# Designing a minibinder against bacterial fructokinase

Target, bacterial fructokinase: MRIGIDLGGTKVEVIALADDGSERFRHRIATPRDDYAQTLQAIAGLVQLAETHTGERGTVGVGIPARCRRLPAW

Starting binder: LRISVSLLEDGLSIRLRLSGGYREIIVVYDEEVDPEDYDEAFDEIRRELIDIASALARQLFGEEVAEIFEEALDEVFDRVRENGRPIDLSLSD

Folding the sequences together gives this model.
């Protein structure tokens, strides 16, 4: 199972994909404002949530767009 | 346990990979940056990349391993910044 996290400026989304590419789990939360430490915990928590929901462990990929501060450009 | 950091040649692109057992953490950062601004942009993002990778390593591999990765990551990013070359590092614990 592969877990992808899309770290955005306003929302963080986790998607868990089976090895065949089918979606096993998806969840989105608001990015904690003004709290860098809570953002880090949210990322780890989303991975835990996906693994708990699916009952499987996965590899984790995180995309960090530099454009989370400049959404219209990307 | 392995750590690799690479610079992609299309601008400021960073791929951080931590590996242990079956599991991997890959963190990808890509920003269009003028070449004269690379060092400043690199310095700004490296702390965030290390912190994200460490939080994930704690979740995937446990706190003891995550501390090992976090300490090594600071040195790896320093070397990548100074040399402009990918680093692949194996750690045993």

Every structure and binding effect here is computed rather than measured, so however plausible, each remains a prediction.

## Round 1

E31Q and E32S remove two acids from a binder loop. E31 rests against target R67, which E32 only grazes. Would this variant bind better or worse than the reference, the best design so far?

Neither; it is predicted to bind about the same, and the reference stays. Q31 brushes target A66 and R67, while S32 makes no lasting contact. These charges apparently contribute little.

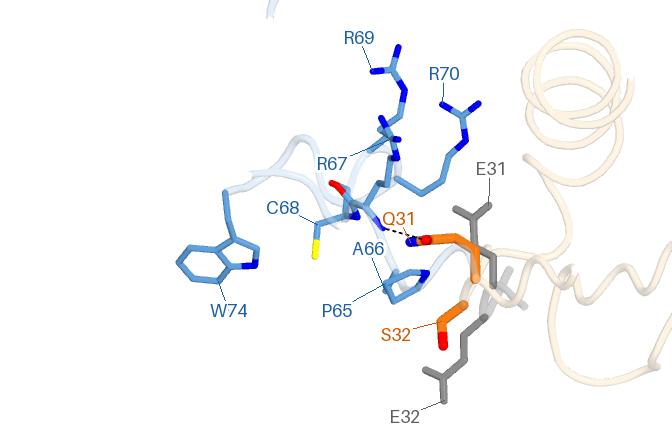
E31Q and E32S near target A66 and R67, with old side chains gray, new ones orange and target residues blue. Each close-up shows one of several predicted models, with close polar atoms joined by dashes; some don't hold up in repeat predictions, and the text doesn't count them.

## Round 2

Y29F changes a binder strand residue lying against target I64, and L56F a helix residue against target I43 and V60. Would this variant outcompete the reference?

No, it is predicted to lose badly, with no reliable binding arrangement. Y29F removes only a hydroxyl, so the likelier culprit is a bulky ring crowding the hydrophobic site at 56.

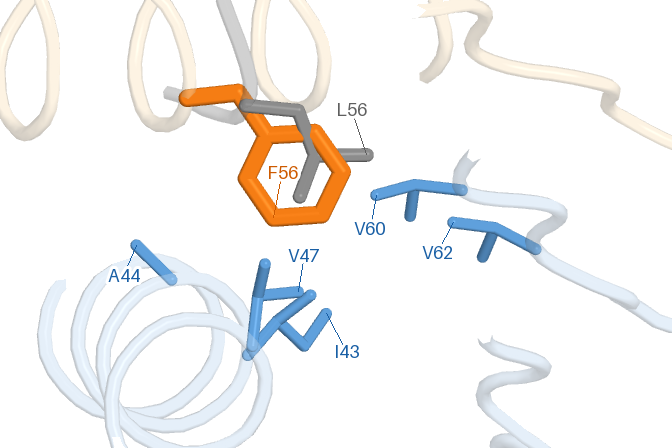
L56F beside target I43, V47 and V60.

## Round 3

I26T and V28T alter the binder strand, whose backbone hydrogen-bonds to target V60 and V62 at position 26, and to target V62 and I64 at 28. What's the likely effect?

Likely no real change in predicted binding, so the reference stands. The backbone bonds persist, and T28 adds a hydrogen bond to target V62's backbone. Threonine, branched at its beta carbon like isoleucine and valine, probably preserves the strand's shape.

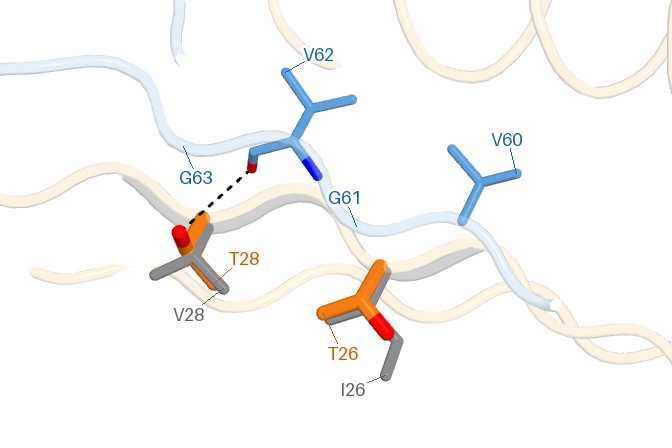
I26T and V28T along target V60 to G63.

## Round 4

The swaps are V28N, Y29I, R47N and L49D. Binder V28 pairs with target V62 and I64, and Y29 leans on that I64. In the helix, R47 skims target Y36 and L49 skims target I64. Would binding be better or worse?

Far worse than the reference, by prediction, with no settled pose. Asparagine is a poor strand former and aspartate may put charge in a greasy spot, but no swap can be singled out.

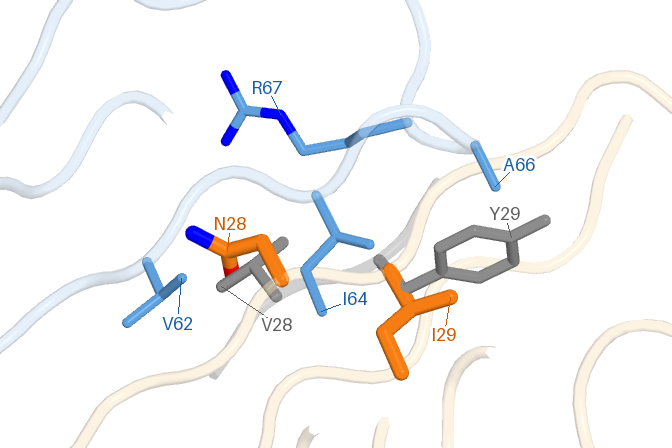
V28N and Y29I near target V62 and I64.

## Round 5

D30Y, E31V and E32Q change the binder loop, where E31 meets target R67, D30 grazes target I64, A66 and R67, and E32 grazes that R67. E48L replaces a helix residue against target Y36. Would this variant outcompete the reference?

Plausibly not; they are modelled as evenly matched, and the reference stays. Y30 brushes target I64, A66 and C68, V31 brushes target A66, Q32 is free, and L48 still meets target Y36. None of the four acids seems essential.

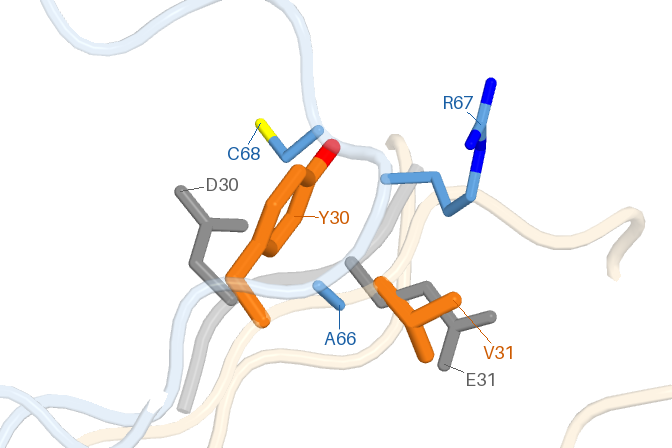
D30Y and E31V near target A66, R67 and C68.

## Round 6

D30E lengthens a binder loop residue in light contact with target I64, A66 and R67. I52Y replaces a helix residue nestled among target I43, V62 and I64. What's the likely effect?

Likely a large loss in predicted binding, with no dependable pose. Position 30 has already accepted tyrosine, so suspicion falls on Y52, probably too large for its hydrophobic pocket.

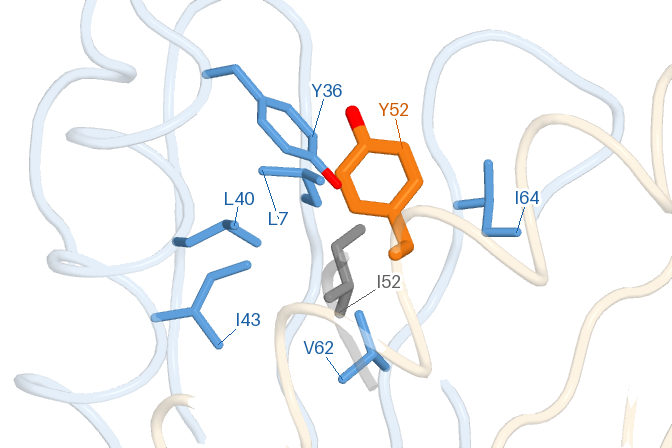
I52Y among target L40, I43, V62 and I64.

## Round 7

V28S changes a binder residue backbone-bonded to target V62 and I64, and D37E a helix residue with no lasting target contact. Would this variant bind better or worse?

Better, by prediction, and it becomes the reference, carrying both swaps forward. S28 keeps the backbone bonds and E37 still makes no steady contact, so the contacts leave the gain unexplained.

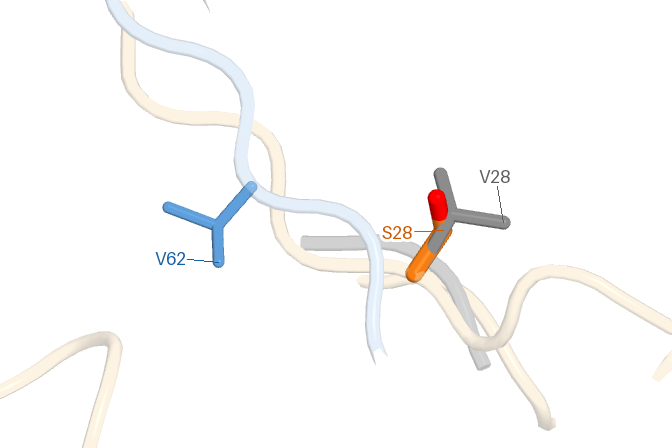
V28S beside target V62.

## Round 8

I25L alters a binder strand residue just reaching target V60, and Q59K a helix residue resting on target A44. Would this variant outcompete the reference?

No, it is expected to lose heavily, and no convincing complex emerges. Lysine may bring an unwelcome charge against the target helix, though the swaps are not tested separately.

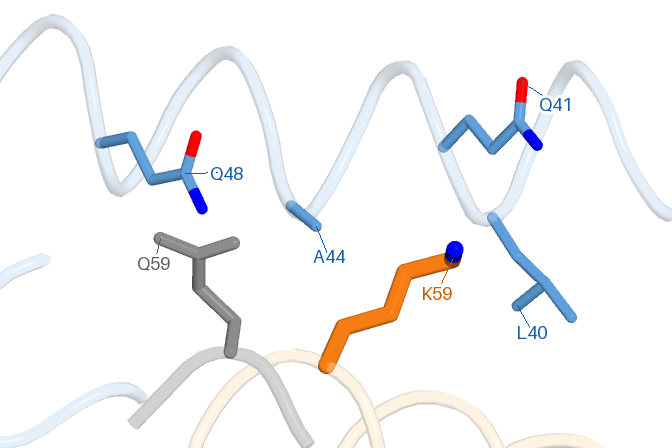
Q59K near target A44 and Q48.

## Round 9

A41V and I52K sit in the binder helix. A41 grazes target C68 and R69, while I52 contacts target I43, V62, I64 and W74. What's the likely effect?

Likely a steep loss in modelled binding, leaving the pose uncertain. Burying lysine among hydrophobic residues is costly. Together with round 6, this suggests that 52 needs a moderately sized nonpolar side chain.

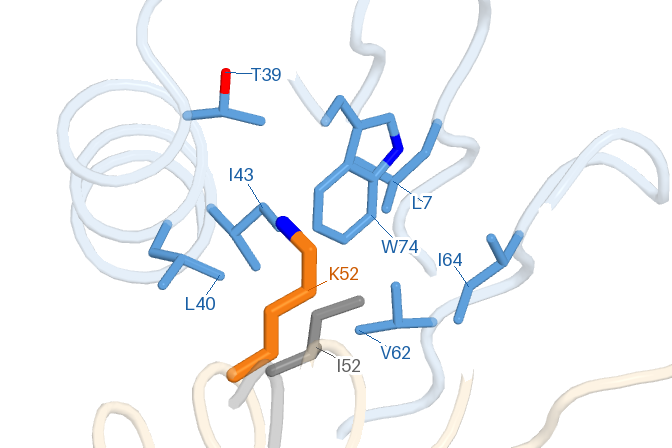
I52K, laid onto the reference's pose, among target I43, V62, I64 and W74.

## Round 10

I26L changes a binder residue backbone-paired with target V60 and V62, and R47Y one that skims target Y36. Would binding be better or worse?

Far worse than the reference, in prediction, with no trustworthy pose. Leucine lacks the beta branch of isoleucine and threonine, which may matter to the strand, but Y47 could equally be responsible.

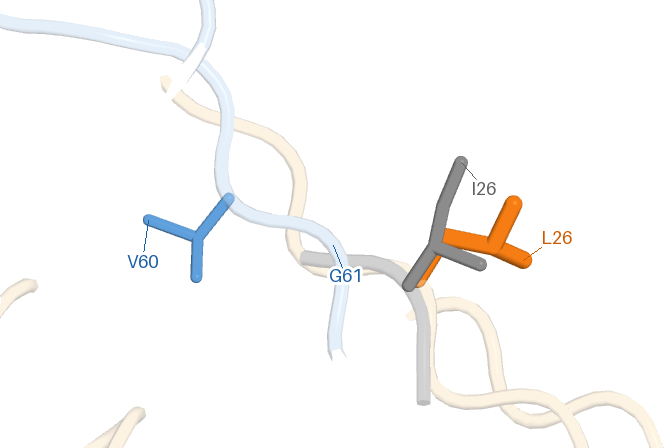
I26L beside target V60 and G61.

## Round 11

The swaps are I26F, Y29F, E48K and A55K. Binder I26 pairs with target V60 and V62, and Y29 covers target I64, A66 and C68. E48 also meets that C68, and A55 lightly touches target L40 and A44. Would this variant outcompete the reference?

No, it is predicted to fall far behind, without a clear pose. Lysines facing largely hydrophobic surface and a ring at 26 are all plausible causes.

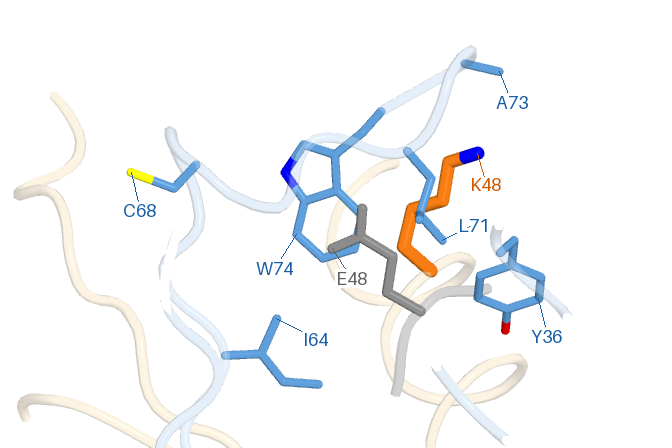
E48K near target Y36, C68 and W74.

## Round 12

The swaps are I26N, Y29E, E44Q and L60E. Binder I26 pairs with target V60 and V62, Y29 covers target I64, A66 and C68, E44 meets target R69, and L60 meets target V60. What's the likely effect?

Likely a large loss in computed binding, with no reliable placement. Two hydrophobic contacts become acids and the strand loses a beta branch, any of which could hurt.

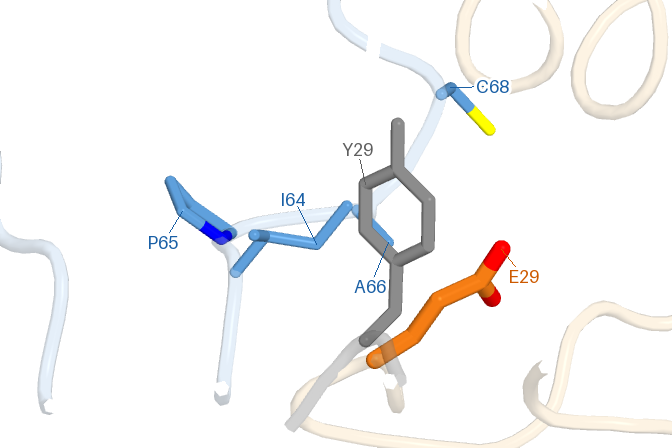
Y29E near target I64, A66 and C68.

## Round 13

The swaps are Y22L, R23I, E24A and E31D. Binder R23 forms a salt bridge with target E51, hydrogen-bonds to target G58's backbone and lies against the like-charged target R57. E24 rests on target T59, which Y22 grazes, and pairs with target V60. E31 meets target A66. Would binding be better or worse?

Far worse than the reference, by prediction, and the pose is unresolved. Isoleucine cannot make R23's salt bridge, a plausible cause, though it is not isolated.

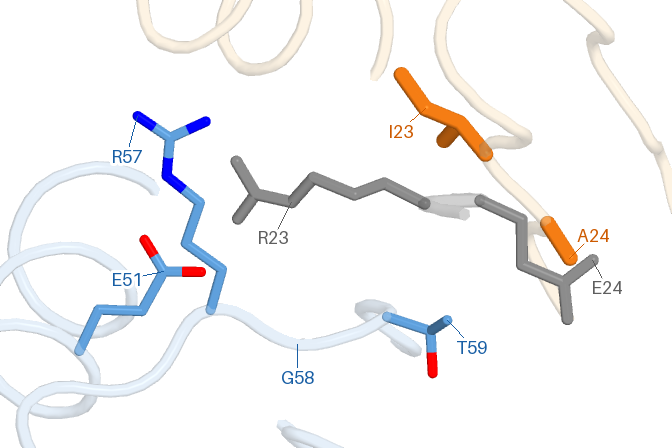
R23I and E24A, laid onto the reference's pose, near target E51, R57, G58 and T59.

## Round 14

The swaps are I26T, E31D, E48I and L60M. Binder I26 pairs with target V60 and V62, while E31, E48 and L60 touch target A66, C68 and V60 respectively. Would this variant outcompete the reference?

Yes, it is predicted to, and all four swaps enter the new reference. T26 and D31 keep their contacts. I48 now lies against target R69, L71 and W74, and M60 reaches target V47 as well as V60. Elsewhere, binder E37 gains a salt bridge with target R69, L56 meets target V47, and Q59 meets target Q48. Broader hydrophobic contact may explain the gain, but the credit cannot be divided.

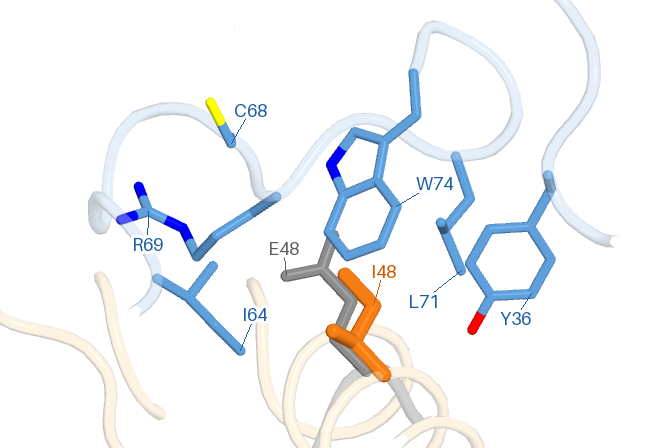
E48I near target R69, L71 and W74.

## Round 15

The swaps are I25L, Y29F, D30E and V33E. Binder I25 grazes target V60, Y29 covers target I64, A66 and R69, D30 is backbone-bonded to target I64, and V33 brushes target A66 and R69. What's the likely effect?

Likely no real change in predicted binding, so none is kept. L25 and E30 lie closer against target V60 and I64 respectively, and binder L56 gains target A44. However, F29 loses target A66, E33 is free, E37 loses its salt bridge, and I52 loses target I43 and V62. Gains and losses may cancel. Tolerance of L25 here points toward Q59K as the problem in round 8.

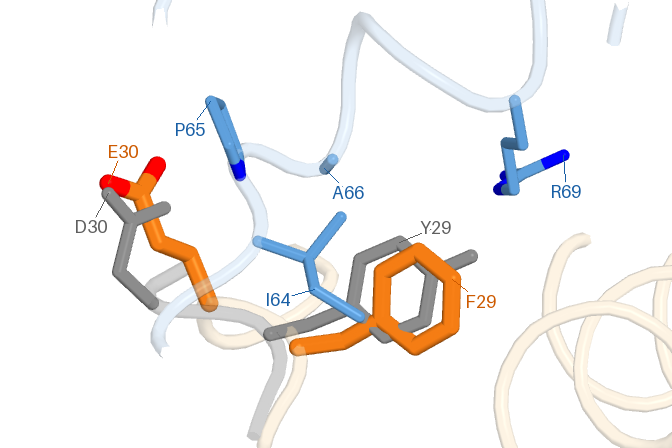
Y29F and D30E near target I64, A66 and R69.

## Round 16

The swaps are Y29E, E37N, L49T and M60R. Binder Y29 covers target I64, A66 and R69, and E37 forms a salt bridge with that R69. L49 skims target I64, and M60 contacts target V47 and V60. Would binding be better or worse?

Far worse than the reference, as modelled. E29 retains only target A66, N37 and T49 make no lasting contact, and R60 sits against the like-charged target R57. Binder I52 also loses target I64. Despite a few new contacts, including a hydrogen bond from binder Q59 to target Q48, the lost hydrophobic cover and salt bridge probably dominate.

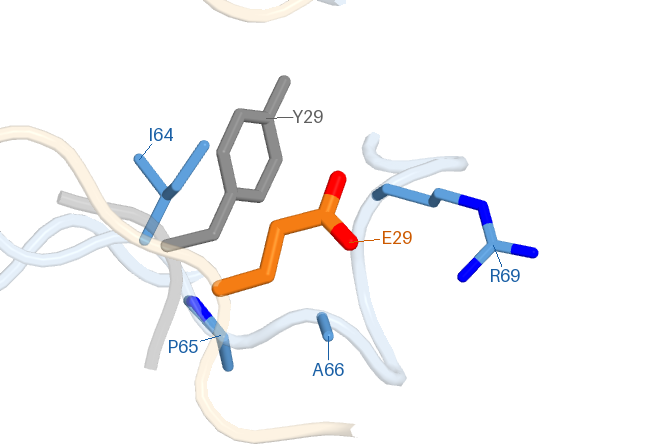
Y29E near target I64, A66 and R69.

## Round 17

Y29F changes the binder ring covering target I64, A66 and R69, and E32P a loop residue with no steady target contact. Would this variant outcompete the reference?

Yes, it is predicted to, and both swaps are kept. F29 holds the same contacts and P32 stays free. Binder D31 gains a hydrogen bond to target A66's backbone, and D30 meets target G63, albeit near the like-charged target D6. Proline may stiffen the loop usefully, though its effect is not isolated.

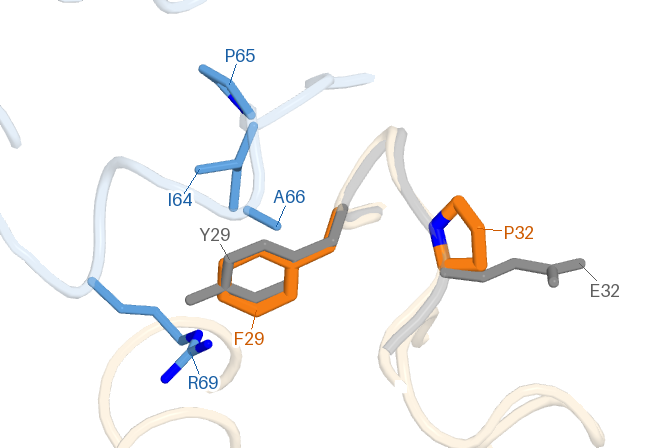
Y29F and E32P near target I64, P65, A66 and R69.

## What this target wants

The best design overall comes from round 17: LRISVSLLEDGLSIRLRLSGGYREITVSFDDPVDPEEYDEAFDEIRRILIDIASALARQMFGEEVAEIFEEALDEVFDRVRENGRPIDLSLSD

It carries I26T, V28S, Y29F, D31 in place of E31, E32P, D37E, E48I and L60M. Its modelled interface is confident, and it is predicted to bind far better than the starting design.

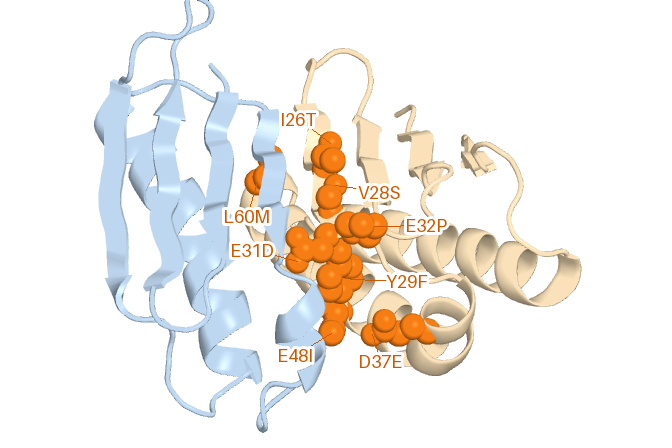
The final complex, with the target pale blue, the binder pale orange and side chains that differ from the start as orange spheres.

The predictions favor a binder strand whose backbone, at 24, 26, 28 and 30, pairs with target V60, V62 and I64. Beta-branched residues suit 26, serine suits 28, and an aromatic ring at 29 covers target I64, A66 and R69.

On the binder helix, they favor aliphatic side chains: I48 against target W74, I52 among target L40, I43, V62 and I64, and L56 and M60 against target V47 and V60. Polar contacts frame this core, with binder R23 bridging to target E51, E37 to target R69 and R70, and E44 to target R69. Binder D51 hydrogen-bonds to target Y36, and R47 to target W74's backbone. The loop from 30 to 32 is comparatively forgiving.

The predictions disfavor rings at 52 or 56, charges at 29, 52 or 60, lysines along the helix's contact face, and the loss of R23. These warnings are inferences, since each comes from variants with several swaps.